# Nanobody design review: a Bradyrhizobium DUF6950 domain-containing protein

Target, the DUF6950 domain-containing protein from Bradyrhizobium: MIRLSDYLARVSDRAFAYGGLDCCTFMADWLVGRGFADPMADRRGCYASRGEYEAQMQEEGGIVRSCSRRFRAIGLVGRVKDARAGDVCLVRVPVLMGDGATALGATGAICVSGLLRAVVTPDAGLVLARLPVVCAWGLPDA

Starting nanobody, numbered sequentially along the chain: QVQLVESGGGLVQAEGSLRLSCLVSGDVDGLYLIGWYRQAPGKQREFVARIIGDDDLHYADSVRGRFTISKDNSKKTLYLQMGSLQPEDTAVYYCRLNYLGAYWGQGTQVTVSS

In silico complex, binder last:
């Protein structure tokens, strides 16, 4: 079972690529490293561009609905508040659009501690910043 | 706009020590993914050391035990204490911060003479 610190160190120098290291594979690879079933087993190798990613996400009803269905299917439970270290989550960040404009978008992230989130971004790869959580998923309480 | 400025480089004899500093300015509320890289002439830039979160320290194998990374969040400053320096440590040393973007300093030259 991989530790979060070791996982983040491994990701720190990797470049962003849709279908390679992106916000979804970042969360999924973490969960697989923790011993969960792969929440995106059916999508690996099925997209390699922003357009393909967005099309698949639209078919699933958007990232919030897609993540809720997939994470619950592997045994995670949703949290509205009290996100914990190691939880996967969605955060809102400014994202660069294809025409150069910036918009607020939901993107996948991992909770590190307190309000600190790890996010994989197209321009910088892994970043760590304090960001508000839209929703989070983690292990059920005992 | 975030800016990073390195200082503390210079010429030092083998087995000597240097302390590098990196001052971060701009709208940054913490130094949560920050580190040092170096680039020798004719070589690719390589990882030296980084801090993840508050105190999770990581080092390249080539510097482990000789270099110590630290930071002071209140001063927005990253440090690299370099000991037992060897000619192979000669490089331009860069500070990098990953905070809602990737930011690099302009670098500081470290030259280790035999």
């Amino acid at each position: 079972m991989i530790r979060l610190s070791d996982y983040l160190a491994r990701v720190s120098d990797r470049a962003f690529a849709y279908g390679g290291l992106d916000c979804c594979t970042f969360m999924a690879d973490w969960l697989v490293g923790r011993g969960f079933a792969d929440p995106m087993a059916d999508r690996r190798g099925c997209y390699a561009s922003r357009g393909e990613y967005e099309a698949q996400m639209q078919e699933e009803g958007g990232i919030v609905r897609s993540c809720s269905r997939r994470f619950r299917a592997i045994g995670l439970v949703g949290r509205v508040k009290d996100a914990r270290a190691g939880d996967v989550c969605l955060v809102r960040v400014p994202v660069l659009m294809g025409d150069g404009a910036t918009a607020l978008g939901a993107t996948g992230a991992i909770c590190v501690s307190g309000l600190l989130r790890a996010v994989v971004t197209p321009d910088a790869g892994l970043v760590l910043a304090r960001l508000p959580v839209v929703c989070a998923w983690g292990l059920p309480d005992a | 706009q975030v800016q990073l400025v390195e200082s503390g480089g210079g010429l030092v004899q083998a087995e000597g020590s240097l302390r590098l500093s990196c001052l971060v300015s701009g709208d940054v509320d913490g130094l949560y993914l920050i580190g040092w890289y170096r680039q020798a002439p004719g070589k690719q830039r390589e990882f030296v050391a980084r801090i993840i979160g508050d105190d999770d320290l990581h080092y390249a194998d080539s510097v482990r035990g000789r270099f110590t990374i630290s930071k002071d969040n209140s001063k927005k400053t990253l440090y690299l204490q370099m000991g037992s320096l060897q000619p192979e440590d000669t490089a331009v040393y860069y500070c990098r911060l990953n905070y809602l973007g990737a930011y690099w300093g302009q670098g500081t030259q470290v030259t280790v003479s035999s």

Every binding outcome here is computed from predicted structures, and nothing is measured.

## CDR1 and the target strands

Step 1 makes Tyr32Leu in CDR1 and Asp56His in CDR2, and this binder is predicted to engage the target far less tightly than the parent sequence, here the starting nanobody. Leu32 keeps tyrosine's contacts with target Leu116 and Leu128, and His56 settles against target Ser5. Elsewhere, binder Arg96 loses its salt bridge to target Asp13, and binder Tyr99 leaves target Ala129. Neither edit can be blamed alone, and both are dropped.

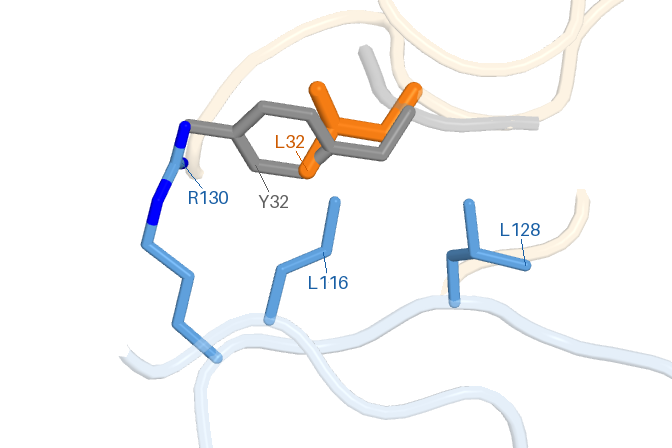
Tyr32Leu, with the old side chain gray, the new one orange, and target Leu116, Leu128 and Arg130 blue. Each close-up shows one of several predicted models, with close polar atoms joined by dashes; the discussion ignores those that don't recur across predictions.

In step 2, the computed call for Asp29Ser in CDR1 is essentially no change. Serine gives up the salt bridge to target Arg130, while other contacts shift, including a new hydrogen bond from binder His58 to target Ser5. The bridge appears dispensable in this background, but the parent sequence keeps Asp29.

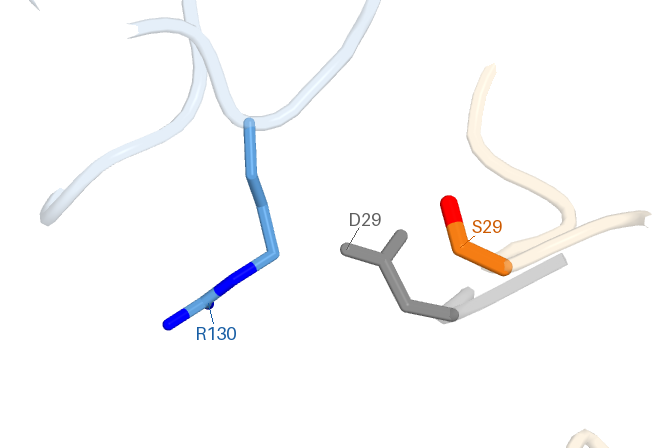
Asp29Ser beside target Arg130.

## CDR2 and CDR3 across the helix and strands

Step 3 combines Gly53Leu in CDR2 with Asn98Ser and Tyr99Gln in CDR3, which is expected to impair binding. Leu53 reaches target Val112, but the shorter Ser98 loses asparagine's hydrogen bonds to the target backbone at Ala124 and Leu126, and Gln99 leaves target Ala129. The binder's Arg96 salt bridge also disappears. None of these edits is kept.

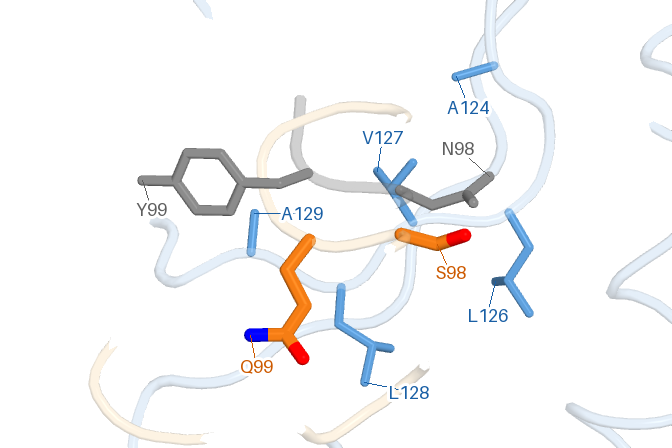
Asn98Ser and Tyr99Gln with target Ala124 and Leu126 through Ala129.

With step 4's Asp29Gln, His58Tyr and Leu100Val, one in each CDR, predicted affinity is lost. Tyr58 adds hydrogen bonds to target Ser5 and Asp6. However, neutral Gln29 contacts target Arg130 without a salt bridge, and the smaller Val100 loses target Ala129. The added bonds apparently cannot compensate, so the parent sequence stands.

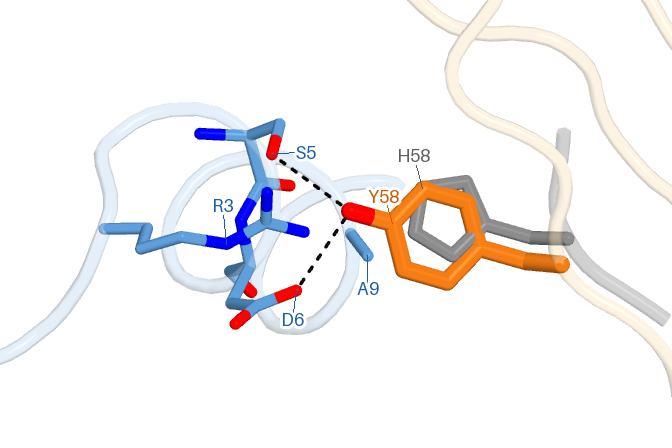
His58Tyr with target Arg3, Ser5, Asp6 and Ala9.

Step 5 makes Asn98Met and Ala102Trp in CDR3, and the prediction, in brief, is far worse. Trp102 touches target Ala124 as alanine does. Met98 reaches target Ser12 but has no amide to bond with the target backbone at Ala124 and Leu126. That loss, shared with step 3, is a plausible cause. Both edits are discarded.

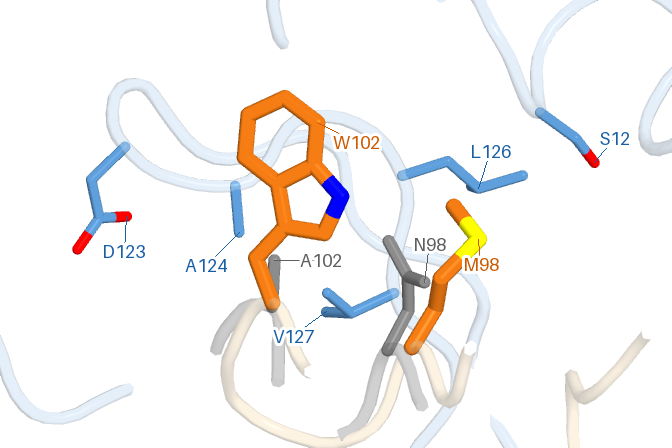
Asn98Met and Ala102Trp with target Ser12, Asp123, Ala124, Leu126 and Val127.

Step 6 enters Arg96Glu and Leu100Glu in CDR3, with a modelled effect that is strongly unfavorable. The variant cannot be placed reliably, so its contacts are unknown. Glu96 might repel target Asp13, arginine's former partner, while Glu100 puts charge where leucine meets nonpolar target Ala129. Neither is retained.

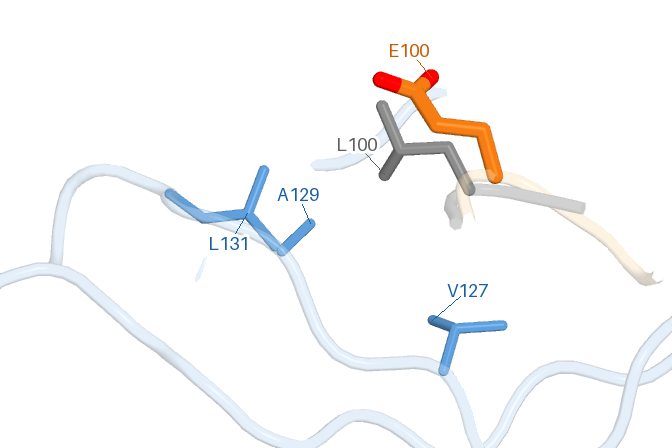
Leu100Glu overlaid on the parent's pose, with target Val127, Ala129 and Leu131.

## Around target Ser12 and Leu126

In step 7, the binder bearing Leu33His in CDR1 with Tyr99Ser and Gly101Tyr in CDR3 is predicted to bind more tightly than the parent sequence. Leu33 lies along target Leu126 through Leu128, whereas His33 touches target Ser12 and Leu126 and hydrogen-bonds to the latter's backbone. Ser99 makes little contact, and Tyr101 reaches target Asp123.

Binder Asp29 also gains hydrogen bonds with target Arg130, while CDR3 gives up contacts along target Val127 through Ala129. This step cannot apportion credit, and all three edits join the parent sequence.

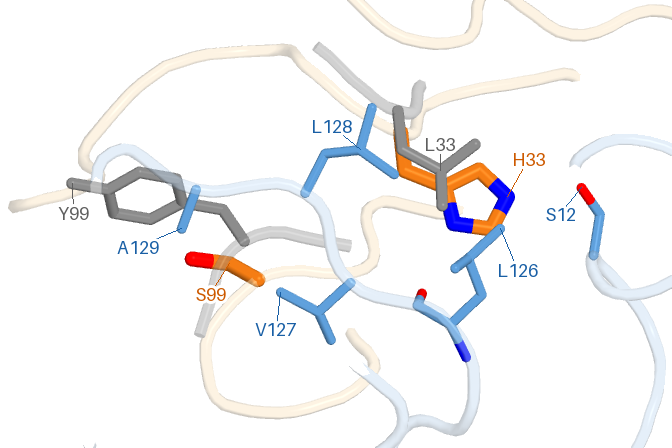
Leu33His and Tyr99Ser with target Ser12 and Leu126 through Ala129.

For step 8, Asp29Thr in CDR1 and Ile52Pro in CDR2, the computed call is a large loss. No dependable bound arrangement emerges. Threonine cannot form the salt bridge to target Arg130, and proline may distort the backbone where isoleucine meets target Leu8, Ala9 and Leu128. Both edits are dropped.

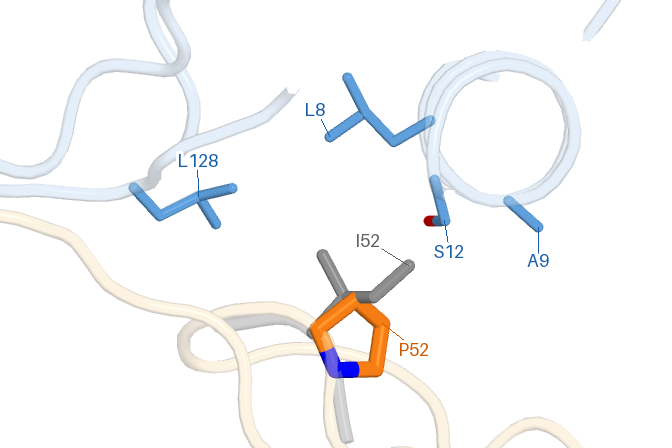
Ile52Pro overlaid on the parent's pose, with target Leu8, Ala9, Ser12 and Leu128.

Step 9, His33Asn in CDR1 with Asp56Leu in CDR2, is expected to impair binding severely. Asn33 keeps the backbone hydrogen bond but loses the ring's packing against target Ser12 and Leu126. Leu56 still touches target Ser5 but cannot replace aspartate's hydrogen bond to it. Either loss could matter, and the parent sequence is unchanged.

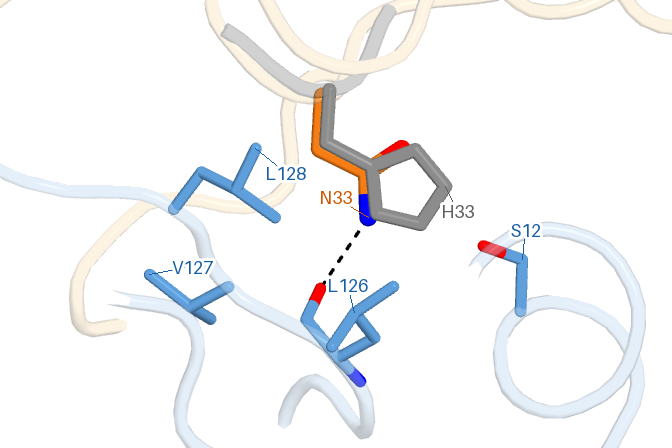
His33Asn with target Ser12, Leu126, Val127 and Leu128.

As a result of step 10's His33Leu and Ser99Gln, much predicted affinity is lost. Leu33 returns to the target strand, giving up target Ser12 and the bond to target Leu126. Gln99 only grazes the surface, and binder Tyr101 leaves target Asp123. This hints that histidine matters, although glutamine may contribute. Neither edit is kept.

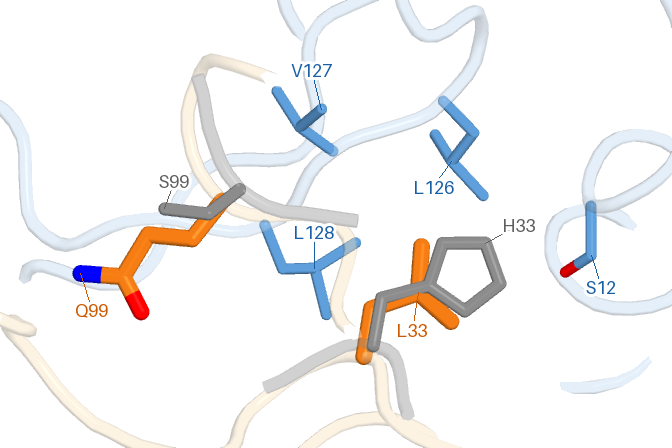
His33Leu and Ser99Gln with target Ser12, Leu126, Val127 and Leu128.

## CDR2 at target Ser5

Step 11 is His58Asn in CDR2, and the prediction, in a word, is neutral. Asn58 only brushes target Ala9, and binder positions 56 and 58 both lose hydrogen bonds to target Ser5. Those bonds seem to add little here. The parent sequence keeps His58.

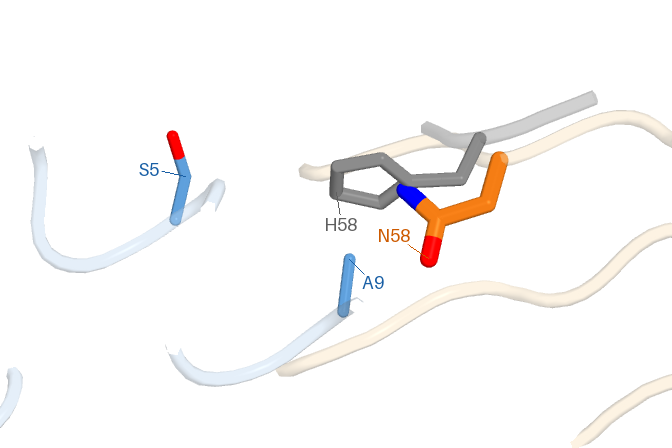
His58Asn with target Ser5 and Ala9.

Step 12 enters Asp56Asn in CDR2, and its modelled effect is favorable. Asn56 still rests against target Ser5 but now bonds to its backbone, possibly because an amide can donate a hydrogen bond where a carboxylate cannot. Binder Arg50 gains a hydrogen bond to target Ser12, while binder Tyr37 loses one to target Asp13. The edit is carried forward.

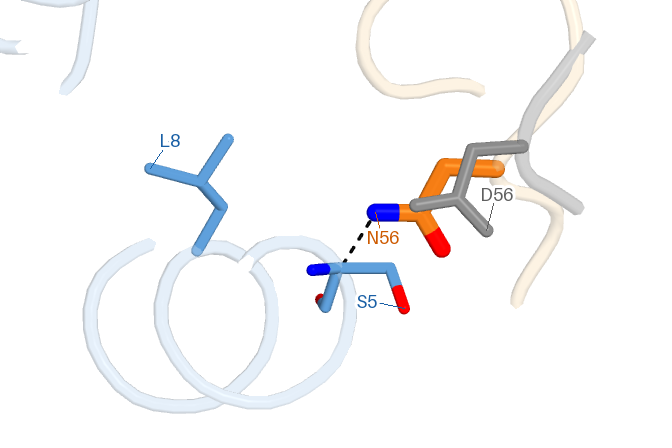
Asp56Asn with target Ser5 and Leu8.

## Nonpolar side chains facing the strands

In step 13, the binder bearing Tyr32Trp in CDR1 is predicted to bind about as tightly as the parent sequence. Either ring covers target Leu116 and Leu128, and the larger one finds no new partner. Tyr32 stays.

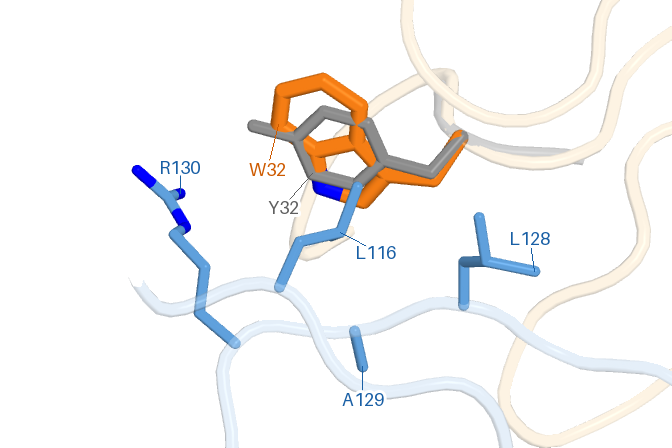
Tyr32Trp with target Leu116, Leu128, Ala129 and Arg130.

The computed call for step 14, Leu100Ile in CDR3, is no appreciable change. Leucine by now only skims target Pro94 and Thr121, and isoleucine sits just as loosely near target Thr121, Asp123 and Ala124. The position looks peripheral, and Leu100 stays.

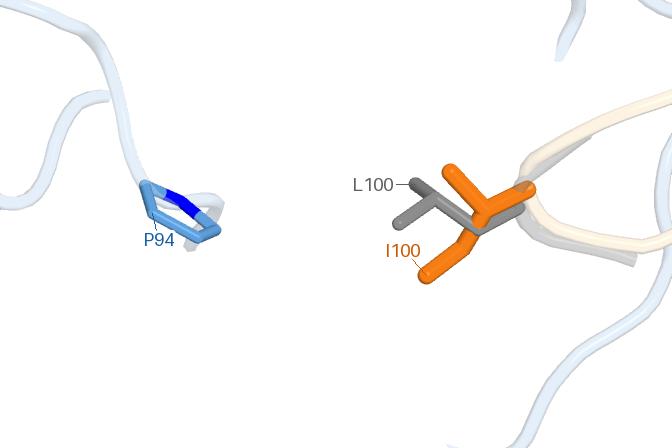
Leu100Ile with target Pro94.

## Between the helix and strands

Step 15, Ile52Leu with His58Asn in CDR2, is expected to improve binding. The differently branched Leu52 keeps target Leu8 and trades target Ala9 and Leu128 for Ser12. Asn58 makes little contact, and binder framework residue Tyr37 regains its bond to target Asp13. Since His58Asn alone is neutral in step 11, Leu52 is the likelier contributor, though the background differs. Both edits are carried forward.

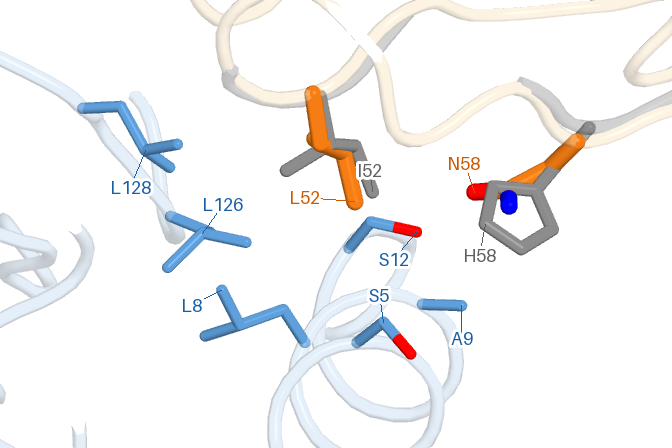
Ile52Leu and His58Asn with target Ser5, Leu8, Ala9, Ser12, Leu126 and Leu128.

With His33Leu alone in step 16, predicted affinity is lost. Leucine touches target Leu126 but cannot hydrogen-bond to its backbone, and binder positions 33 and 52 both lose target Ser12. New contacts elsewhere, including binder Tyr32 with target Arg130, apparently fall short of compensating. His33 stays.

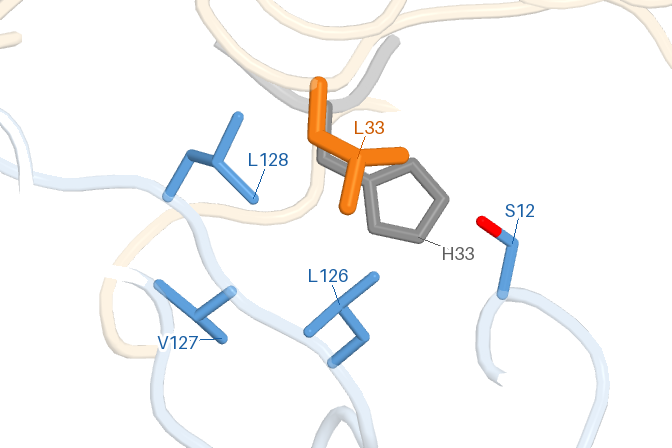
His33Leu with target Ser12, Leu126, Val127 and Leu128.

## The whole interface

The best design comes from step 15 and carries Leu33His, Ile52Leu, Asp56Asn, His58Asn, Tyr99Ser and Gly101Tyr. It is predicted to bind far better than the start, with a confidently modelled interface.

Final sequence: QVQLVESGGGLVQAEGSLRLSCLVSGDVDGLYHIGWYRQAPGKQREFVARILGDDNLNYADSVRGRFTISKDNSKKTLYLQMGSLQPEDTAVYYCRLNSLYAYWGQGTQVTVSS

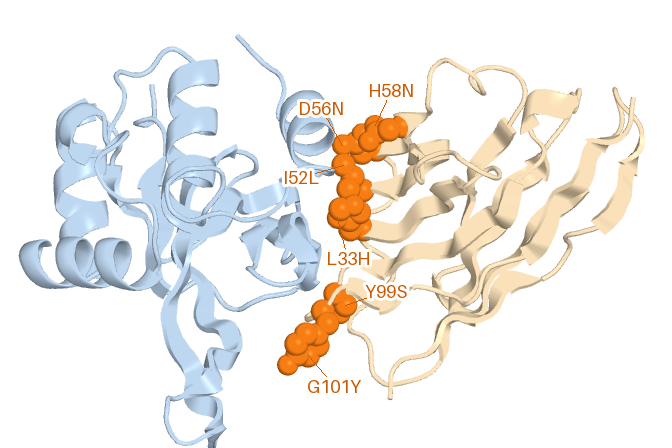
The final complex, with the target pale blue, the binder pale orange, and side chains that differ from the start as orange spheres.

The predictions favor a binder that combines packing with hydrogen bonds to the target's backbone. Single edits support histidine at binder position 33, between target Ser12 and Leu126, and asparagine at 56, against target Ser5. Combined edits suggest leucine at 52 against target Leu8, an aromatic ring at 32 over target Leu116 and Leu128, and asparagine at 98 for the target backbone at Ala124 and Leu126.

Around these, binder Arg50 and Tyr37 hold target Asp13, binder Tyr101 meets target Asp123, and binder Asp29 pairs with target Arg130, though none is shown to be essential. Binder positions 58 and 100 tolerate modest substitutions. The predictions argue against returning to leucine at 33 and, with less certainty about individual edits, against proline at 52, leucine at 56, losing the amide at 98, and glutamates at 96 and 100.